# Mutating a minibinder against UPF0102 protein GX806_03285

The target is UPF0102 protein GX806_03285, from the PVC group.

Target sequence: MWSALKRRWSGRGPTGGGTRWTLGRWGEAQAEKFLKQKGYTILGRRMRIGRRDEIDLLARDGQTLVYVEVKTRPHEAFSRPAAAVHQAQRRNLSRAAVRYLKALKNPPRTFRFDVLEVIGGPDQPPRMRHIENAFALDRRYRVP

Starting binder sequence: MSDKVQALIMLIAGGFGPKLNLKSFGLTKSEAKQFKSIVEKMKKIDPKEEFDELLKQLEELEQ

This is the structural model for those sequences.
């Protein structure tokens, strides 16, 4: 899962003390706030895929369901490519689910994978970089 | 169809079905019922163990 490339940094939250804030958790909160301000509806957070992976945010942008990977960095830095893990996952498509989606007479939504980079930390306003369609959908499971 | 249910079907289409943990998705009872019906339809199209596992998880959520 692409979320396996996300780094988590354990540290004190904004309130300090007994909180379980990490830089990654702070970054996810900033990403959610940013998307809400853009008019997205947040549908879910931290949804688990197996033991190691999760979807950071699931959101709706109009008629589009958006799976969001949140990358939190203290500074502007080069991005790591995620292509190898992402490509392996695409090869194991479920034919039943693809056929079900294609058989819908009025497919209700399109799908998109975004990356939302949160640059900075809790001590200052973050810089946000929203990369829409960061991962191309495999043609085999596009809904017409 | 619920947005979460459609998102789950898309994840299954993308090959993530065997790894899904439905508890973490926060499905309402209505959403779980809707998704269960769709998983049963997908199982008829292509019987796979991943659909049996999903149905088991959905039954556990009903309790």
């Amino acid at each position: 899962m692409w979320s396996a490339l996300k780094r988590r940094w354990s540290g004190r939250g904004p309130t300090g003390g007994g909180t379980r804030w990490t830089l990654g958790r702070w970054g996810e909160a900033q990403a959610e706030k940013f998307l809400k301000q853009k008019g997205y509806t947040i549908l879910g957070r931290r949804m688990r895929i197996g033991r190691r992976d999760e979807i950071d945010l699931l959101a709706r942008d109009g008629q589009t369901l958006v799976y969001v990977e949140v990358k939190t960095r203290p500074h502007e830095a080069f991005s790591r490519p995620a292509a190898a893990v992402h490509q392996a996952q695409r090869r194991n498509l479920s034919r039943a689910a693809v056929r079900y989606l294609k058989a819908l007479k009025n497919p209700p939504r399109t799908f998109r994978f975004d990356v939302l980079e949160v640059i900075g930390g809790p001590d200052q306003p973050p810089r946000m970089r929203h990369i829409e369609n960061a991962f191309a959908l495999d043609r085999r499971y596009r809904v017409p | 169809m619920s947005d979460k249910v459609q998102a789950l079907i898309m994840l299954i289409a993308g090959g993530f079905g065997p790894k899904l943990n439905l508890k973490s998705f926060g499905l309402t009872k209505s959403e779980a019922k809707q998704f269960k019906s769709i998983v049963e339809k997908m199982k008829k199209i292509d019987p796979k163990e991943e659909f049996d596992e999903l149905l088991k998880q959905l039954e556990e959520l009903e309790q």

All structures and binding changes here are computer predictions, not laboratory measurements.

## Lysine at position 7

Problem: The starting binder, our first working design, has no reliable placement on the target. Does lysine in place of its Ala7, in the first helix, help?

Solution: The variant underperforms in silico and is dropped. Its placement is also uncertain, so contacts cannot explain why.

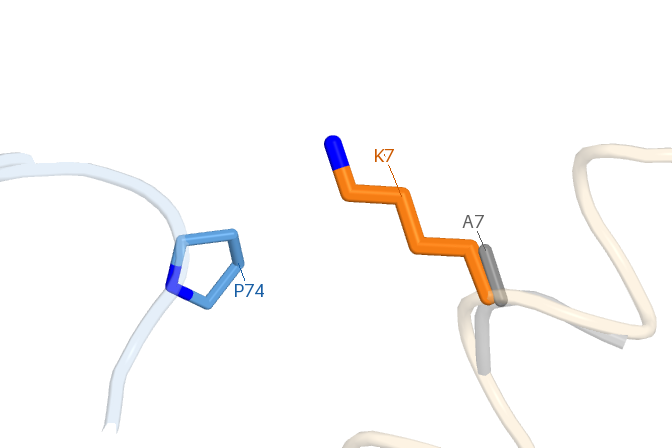
Lysine in place of Ala7 near target Pro74, with the old binder overlaid on the new pose (old side chain gray, new orange, target blue). The close-ups each come from a single predicted structure, whose polar contacts are dashed; the description keeps to bonds found in a majority of the models.

## Trp1, Val7, Tyr13 and Gly46

Problem: Still without dependable contacts, how does the binder fare with tryptophan in place of Met1, valine in place of Ala7, tyrosine in place of Ala13 and glycine in place of Asp46?

Solution: Predicted affinity falls, and the starting design stays. No trustworthy pose emerges to suggest a cause.

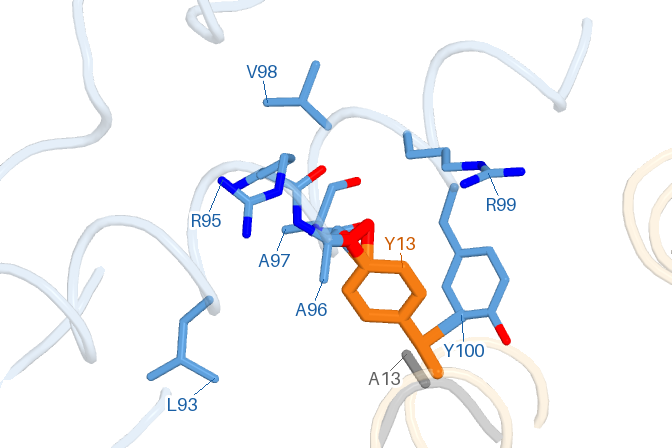
Tyrosine in place of Ala13 near target Leu93, Ala96 and Tyr100, with the old binder overlaid on the new pose.

## Methionine at position 14

Problem: What does methionine in place of Gly14, late in the binder's first helix, do?

Solution: Predicted affinity rises, making this the working design. The binder now has a defined pose, with Met14 against target Phe113 and Tyr141. A long nonpolar side chain probably supplies an anchor that glycine cannot.

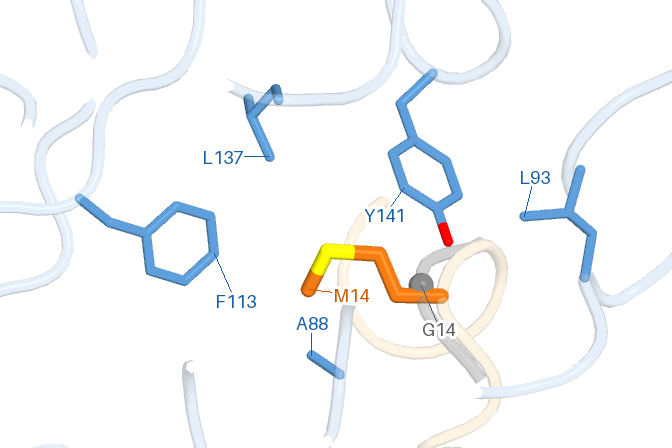
Methionine in place of Gly14, with target Leu93, Phe113 and Tyr141.

## Tyr11 and Arg19

Problem: Binder Leu11 rests on target Ile55 and Tyr67. Binder Lys19 lies against target Ile49 and Gly50, near the like-charged Arg91. What about tyrosine in place of Leu11 and arginine in place of Lys19?

Solution: The variant is far less likely to bind, by the model, and is discarded. Its pose is unreliable. Tyrosine may crowd a site that fits leucine, though either mutation could be responsible.

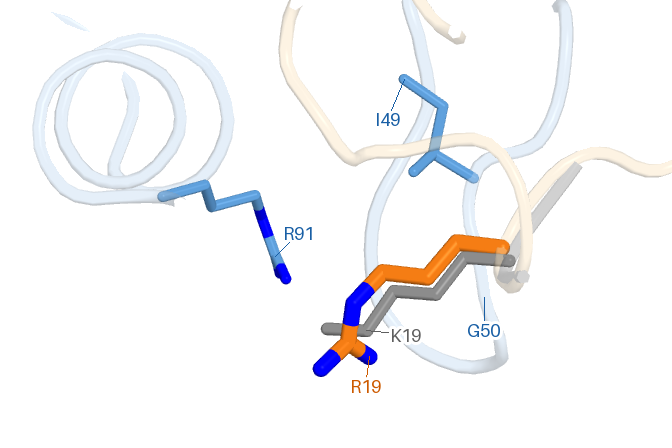
Arginine in place of Lys19, overlaid on the earlier pose, with target Ile49, Gly50 and Arg91.

## Leucine at position 3

Problem: Asp3, in the binder's first helix, touches target Leu43 and Leu65 and forms salt bridges with Arg60 and Arg109. Does leucine in place of Asp3 suit this mixed site?

Solution: Predicted affinity falls, so aspartate stays. The pose becomes uncertain, suggesting that nonpolar contact cannot replace the pairing with two arginines.

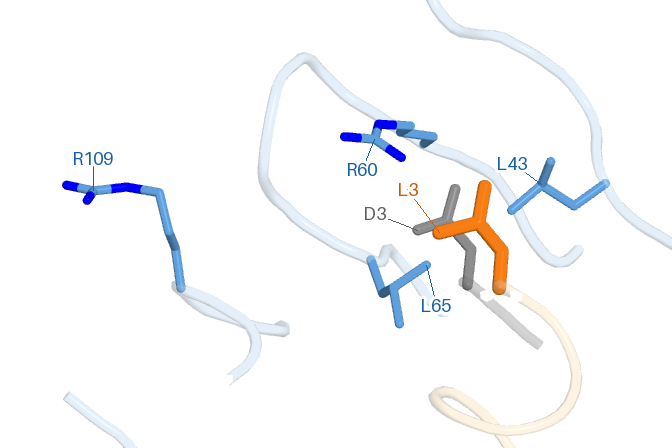
Leucine in place of Asp3, with target Leu43, Arg60, Leu65 and Arg109.

## Isoleucine at position 20

Problem: Leu20, in a binder loop, grazes target Arg48 and Ile49. What follows from isoleucine in place of Leu20?

Solution: Predicted affinity holds about level, and the mutation is set aside. Ile20 brushes only Arg48, while binder Leu11 gains contact with Ile49. Such a peripheral position probably accepts either isomer.

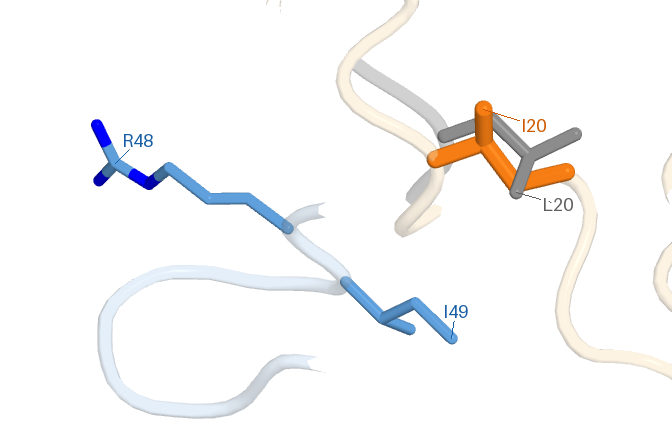
Isoleucine in place of Leu20, with target Arg48 and Ile49.

## Phenylalanine at position 24

Problem: The binder's loop residue Ser24 sits against target Met47 and Arg48, hydrogen-bonding to the Arg48 backbone. How does phenylalanine in place of Ser24 fare?

Solution: It underperforms in silico and is dropped. Phe24 only skims target Arg46 and Arg48, and binder Asn21 loses its backbone hydrogen bond to Arg48. The bulky ring, lacking a hydroxyl, probably eases the loop off this target strand.

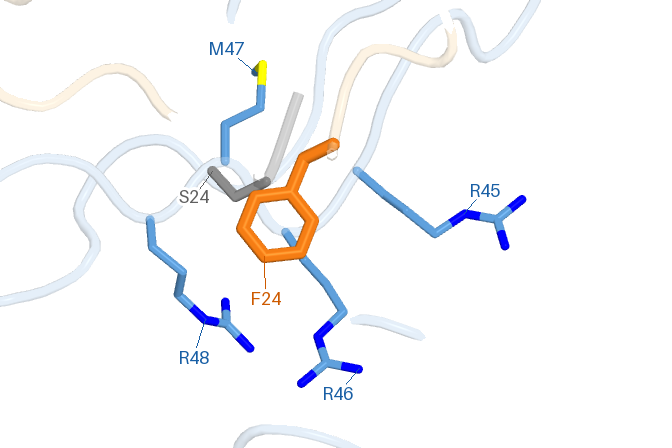
Phenylalanine in place of Ser24, with target Arg46, Met47 and Arg48.

## Glutamate at position 24

Problem: Binder Ser24 touches the target's positively charged Arg48. Does glutamate in place of Ser24 help?

Solution: By the model, binding is less likely, so serine remains. No dependable pose results. As with phenylalanine, a larger side chain may be unable to reproduce serine's close hydrogen bond.

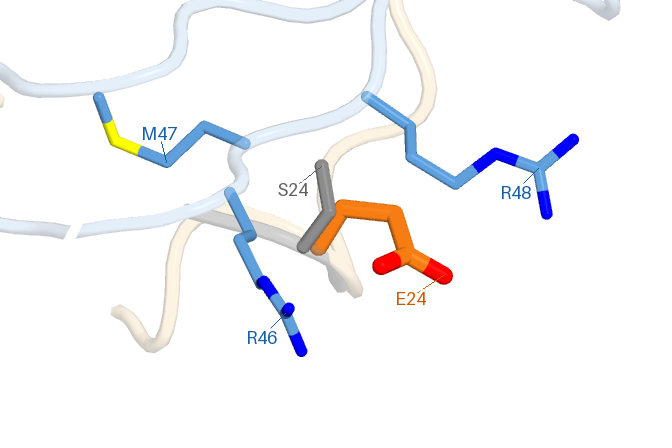
Glutamate in place of Ser24, with target Arg46, Met47 and Arg48.

## Pro3, Gly7, Ile10 and Asp16

Problem: In the binder, Asp3 pairs with two target arginines, Ala7 meets target Leu58 and Tyr67, Met10 meets target Phe111 and Tyr141, and Phe16 meets target Ile49, Ala88 and Arg91. What happens with proline in place of Asp3, glycine in place of Ala7, isoleucine in place of Met10 and aspartate in place of Phe16?

Solution: Predicted affinity falls sharply, and none is kept. The pose is uncertain. Lost salt bridges and a helix loosened by glycine are plausible causes, but cannot be separated.

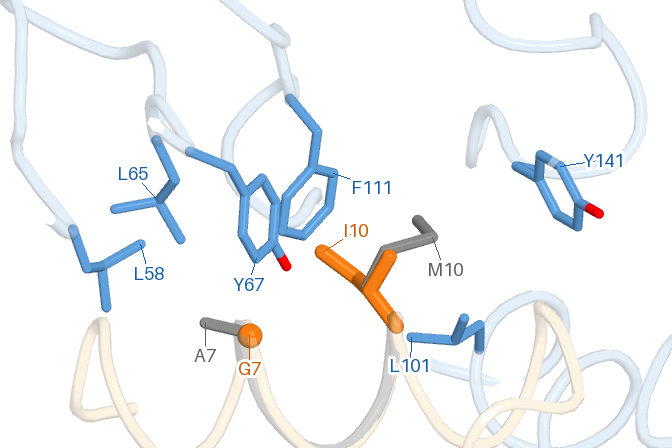
Isoleucine in place of Met10 and glycine in place of Ala7, overlaid on the earlier pose, with target Leu58, Tyr67 and Phe111.

## Leucine at position 45

Problem: Ile45, in the binder's second helix, leans on target Ala96 and Arg99. What does leucine in place of Ile45 do?

Solution: The variant performs about the same in silico, and the working design stands. Leu45 touches both residues only lightly, suggesting that close packing here contributes little.

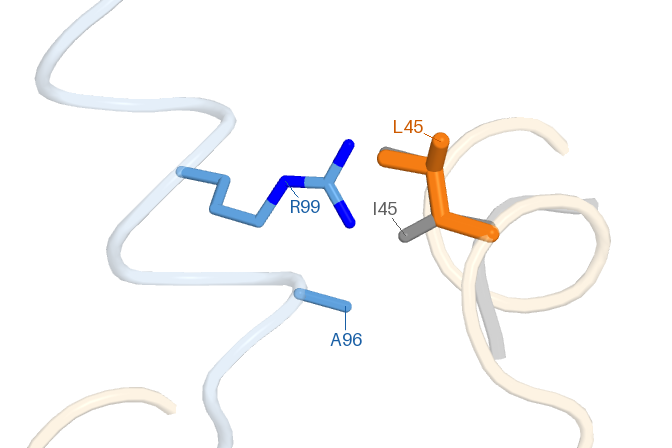
Leucine in place of Ile45, with target Ala96 and Arg99.

## Asn3 and Leu38

Problem: Binder Asp3 bridges target Arg60 and Arg109, and binder Ile38 touches target Tyr100. How about asparagine in place of Asp3 and leucine in place of Ile38?

Solution: Predicted affinity falls, and both are dropped. The binder has no reliable placement. Asparagine resembles aspartate but lacks its charge, the likely cost, although Leu38 may contribute.

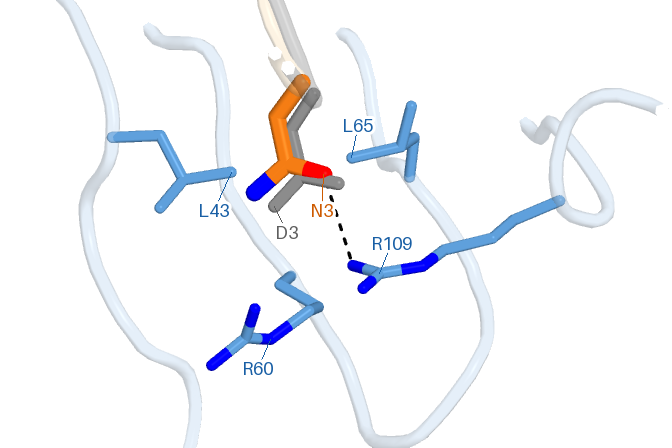
Asparagine in place of Asp3, with target Arg60 and Arg109.

## Asp21 and Val38

Problem: Binder Asn21 pairs backbone to backbone with target Arg48, while binder Ile38 rests on target Tyr100. What comes of aspartate in place of Asn21 and valine in place of Ile38?

Solution: This variant outperforms in silico and becomes the working design. Asp21 keeps the backbone bond and adds a salt bridge to Arg48, while Val38 still touches Tyr100. The charge pair is a plausible reason, but neither mutation is tested alone.

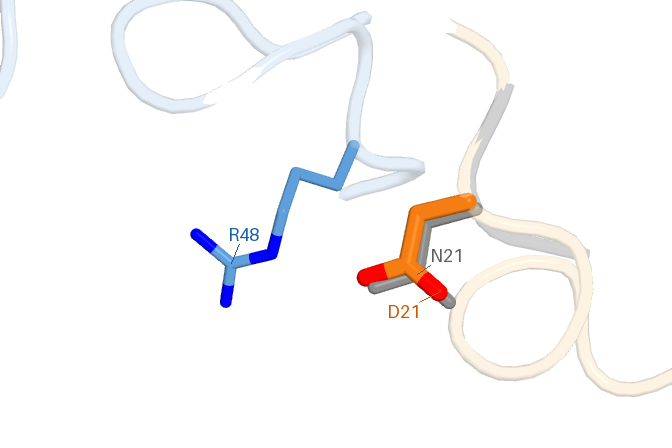
Aspartate in place of Asn21, with target Arg48.

## Tyr3 and Ile42

Problem: Binder Asp3 holds its two salt bridges, and binder Met42 covers target Ala96 and Ala97. Do tyrosine in place of Asp3 and isoleucine in place of Met42 help?

Solution: The model makes binding less likely, so neither is kept. Tyr3 touches target Arg60 and Leu65 without salt bridges, and Ile42 retains only Ala97. Lost charge again fits, though reduced packing may also matter.

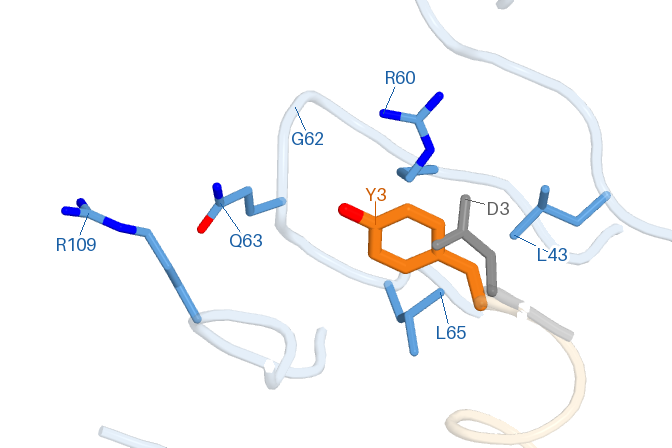
Tyrosine in place of Asp3, with target Arg60, Leu65 and Arg109.

## Ile6, Gly10, Ile20 and Leu42

Problem: In the binder, Gln6 skims target Leu65, Arg109 and Phe111, Met10 rests on Phe111, Leu20 grazes target Arg48 and Ile49, and Met42 covers target Ala96 and Ala97. What about isoleucine in place of Gln6, glycine in place of Met10, isoleucine in place of Leu20 and leucine in place of Met42?

Solution: Predicted affinity rises, and all four join the working design. The pose shifts. Ile6 nestles against target Leu65, Leu101, Arg109 and Phe111, while Gly10 and Ile20 make only light contact. Leu42 moves to target Tyr100 and Leu104, and binder Ala13 gains target Ala96 and Tyr100. A nonpolar residue at 6 and less bulk at 10 may reseat the helix, but no single mutation can be credited.

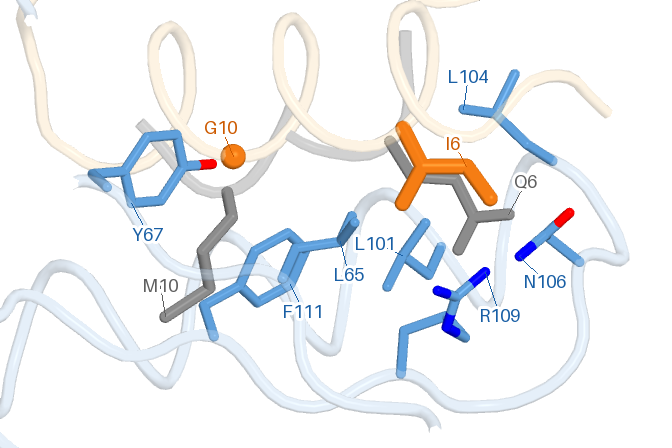
Isoleucine in place of Gln6 and glycine in place of Met10, with target Leu65, Tyr67, Leu101 and Phe111.

## Ile13 and Phe38

Problem: Binder Ala13 lies against target Ala96, Ala97 and Tyr100, and binder Val38 against target Leu104. How do isoleucine in place of Ala13 and phenylalanine in place of Val38 fare?

Solution: The variant greatly underperforms in silico and is discarded. In a shifted pose, Ile13 meets target Ala97, Val98, Leu101 and Tyr141, and Phe38 meets Ala97 and Tyr100. Binder Met14 loses target Leu93, and binder Lys41 loses Leu104. The added bulk probably forces a poorer fit despite the new contacts.

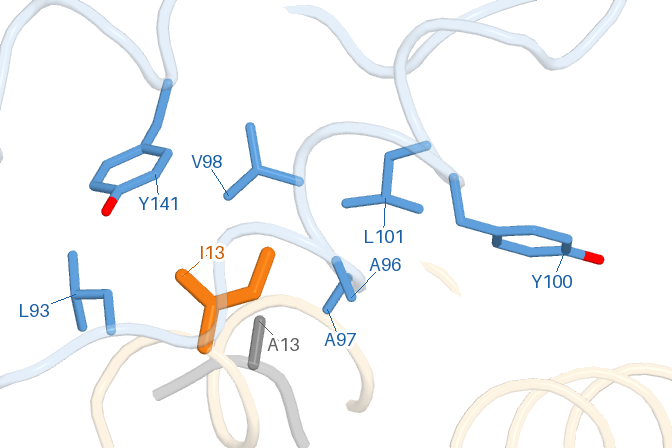
Isoleucine in place of Ala13, with target Ala96, Ala97, Tyr100 and Leu101.

## Arg7, Val24, Tyr25 and Phe48

Problem: Binder Ala7 sits on target Leu58 and Tyr67, binder Ser24 and Phe25 line the target's Met47 to Ile49 stretch, and binder Lys48 grazes target Tyr100. What follows from arginine in place of Ala7, valine in place of Ser24, tyrosine in place of Phe25 and phenylalanine in place of Lys48?

Solution: Predicted affinity falls steeply, leaving the working design unchanged. No credible pose remains. Arginine may not fit alanine's space, and valine lacks serine's hydroxyl, but individual effects are unresolved.

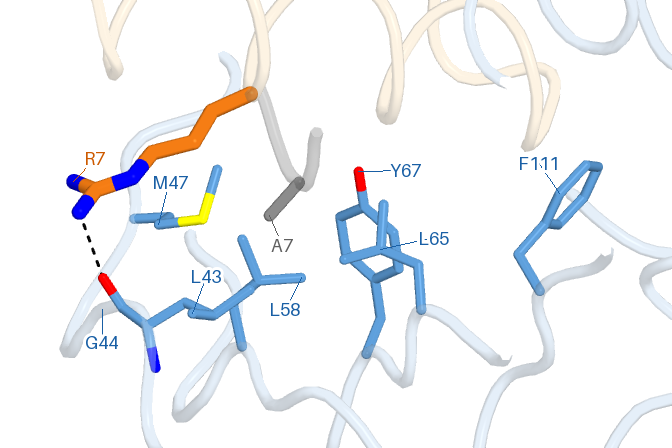
Arginine in place of Ala7, with target Leu58, Leu65 and Tyr67.

## Leu7, Leu12, Gln19 and Tyr21

Problem: In the binder, Ala7 touches target Leu58 and Tyr67, Ile12 brushes target Tyr100, Lys19 meets target Ile49 and Gly50, and Asp21 pairs with target Arg48. What about leucine in place of Ala7, leucine in place of Ile12, glutamine in place of Lys19 and tyrosine in place of Asp21?

Solution: Binding is far less likely, by the model, and all four are dropped. The pose is unreliable. Crowding at position 7 and loss of the Asp21 salt bridge are possible causes.

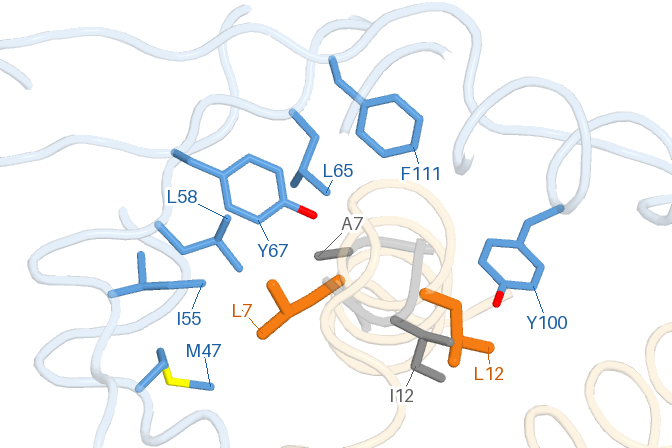
Leucine in place of both Ala7 and Ile12, with target Leu58, Tyr67 and Tyr100.

## Alanine at position 16

Problem: The binder's loop residue Phe16 rests on target Ile49. What does alanine in place of Phe16 do?

Solution: The variant outperforms in silico and becomes the working design. Ala16 and binder Leu11 both gain contact with target Trp2. Removing the ring probably makes room for that tryptophan.

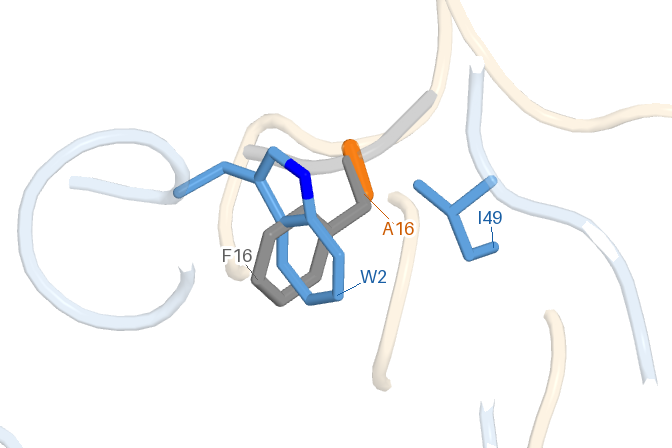
Alanine in place of Phe16, with target Trp2 and Ile49.

## What this target wants from a binder

That last variant is the best overall, with predicted affinity far above the start. It carries the mutations to Ile6, Gly10, Met14, Ala16, Ile20, Asp21, Val38 and Leu42.

Final sequence: MSDKVIALIGLIAMGAGPKIDLKSFGLTKSEAKQFKSVVEKLKKIDPKEEFDELLKQLEELEQ

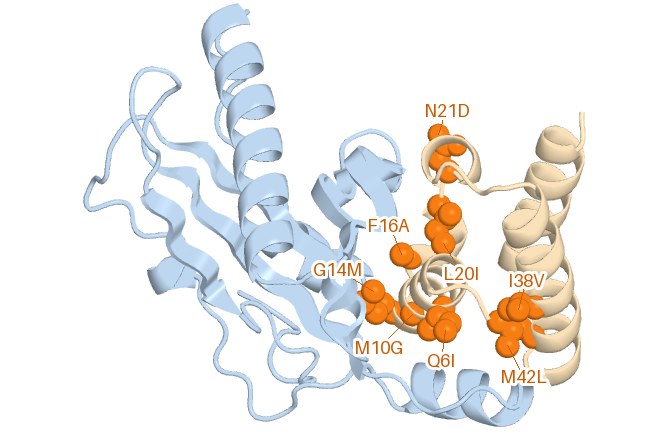
The final complex, with the target pale blue, the binder pale orange and side chains that differ from the start as orange spheres.

The predictions favor a first helix with a nonpolar face: Ile6 on target Leu65 and Phe111, Ile9 on target Tyr100, Leu101 and Leu104, Leu11 on target Trp2, Ile55 and Tyr67, and Met14 on target Tyr67, Leu93 and Phe113. Small residues sit between them at 7, 10 and 13, with another at loop position 16. From the second helix, Val38 and Leu42 cover target Leu104.

They also favor acidic residues facing the target's arginines, with Asp3 at Arg60 and Arg109 and Asp21 at Arg48. The binder's loop follows target Met47 to Gly50, held by backbone hydrogen bonds from Lys19 and Asp21, the small hydroxyl side chain of Ser24 and the ring of Phe25.

The predictions disfavor removing the charge at 3, enlarging Ser24, replacing Ala7, and adding bulk at 11, 13 or 38, although the evidence at those last three positions comes only from combined mutations.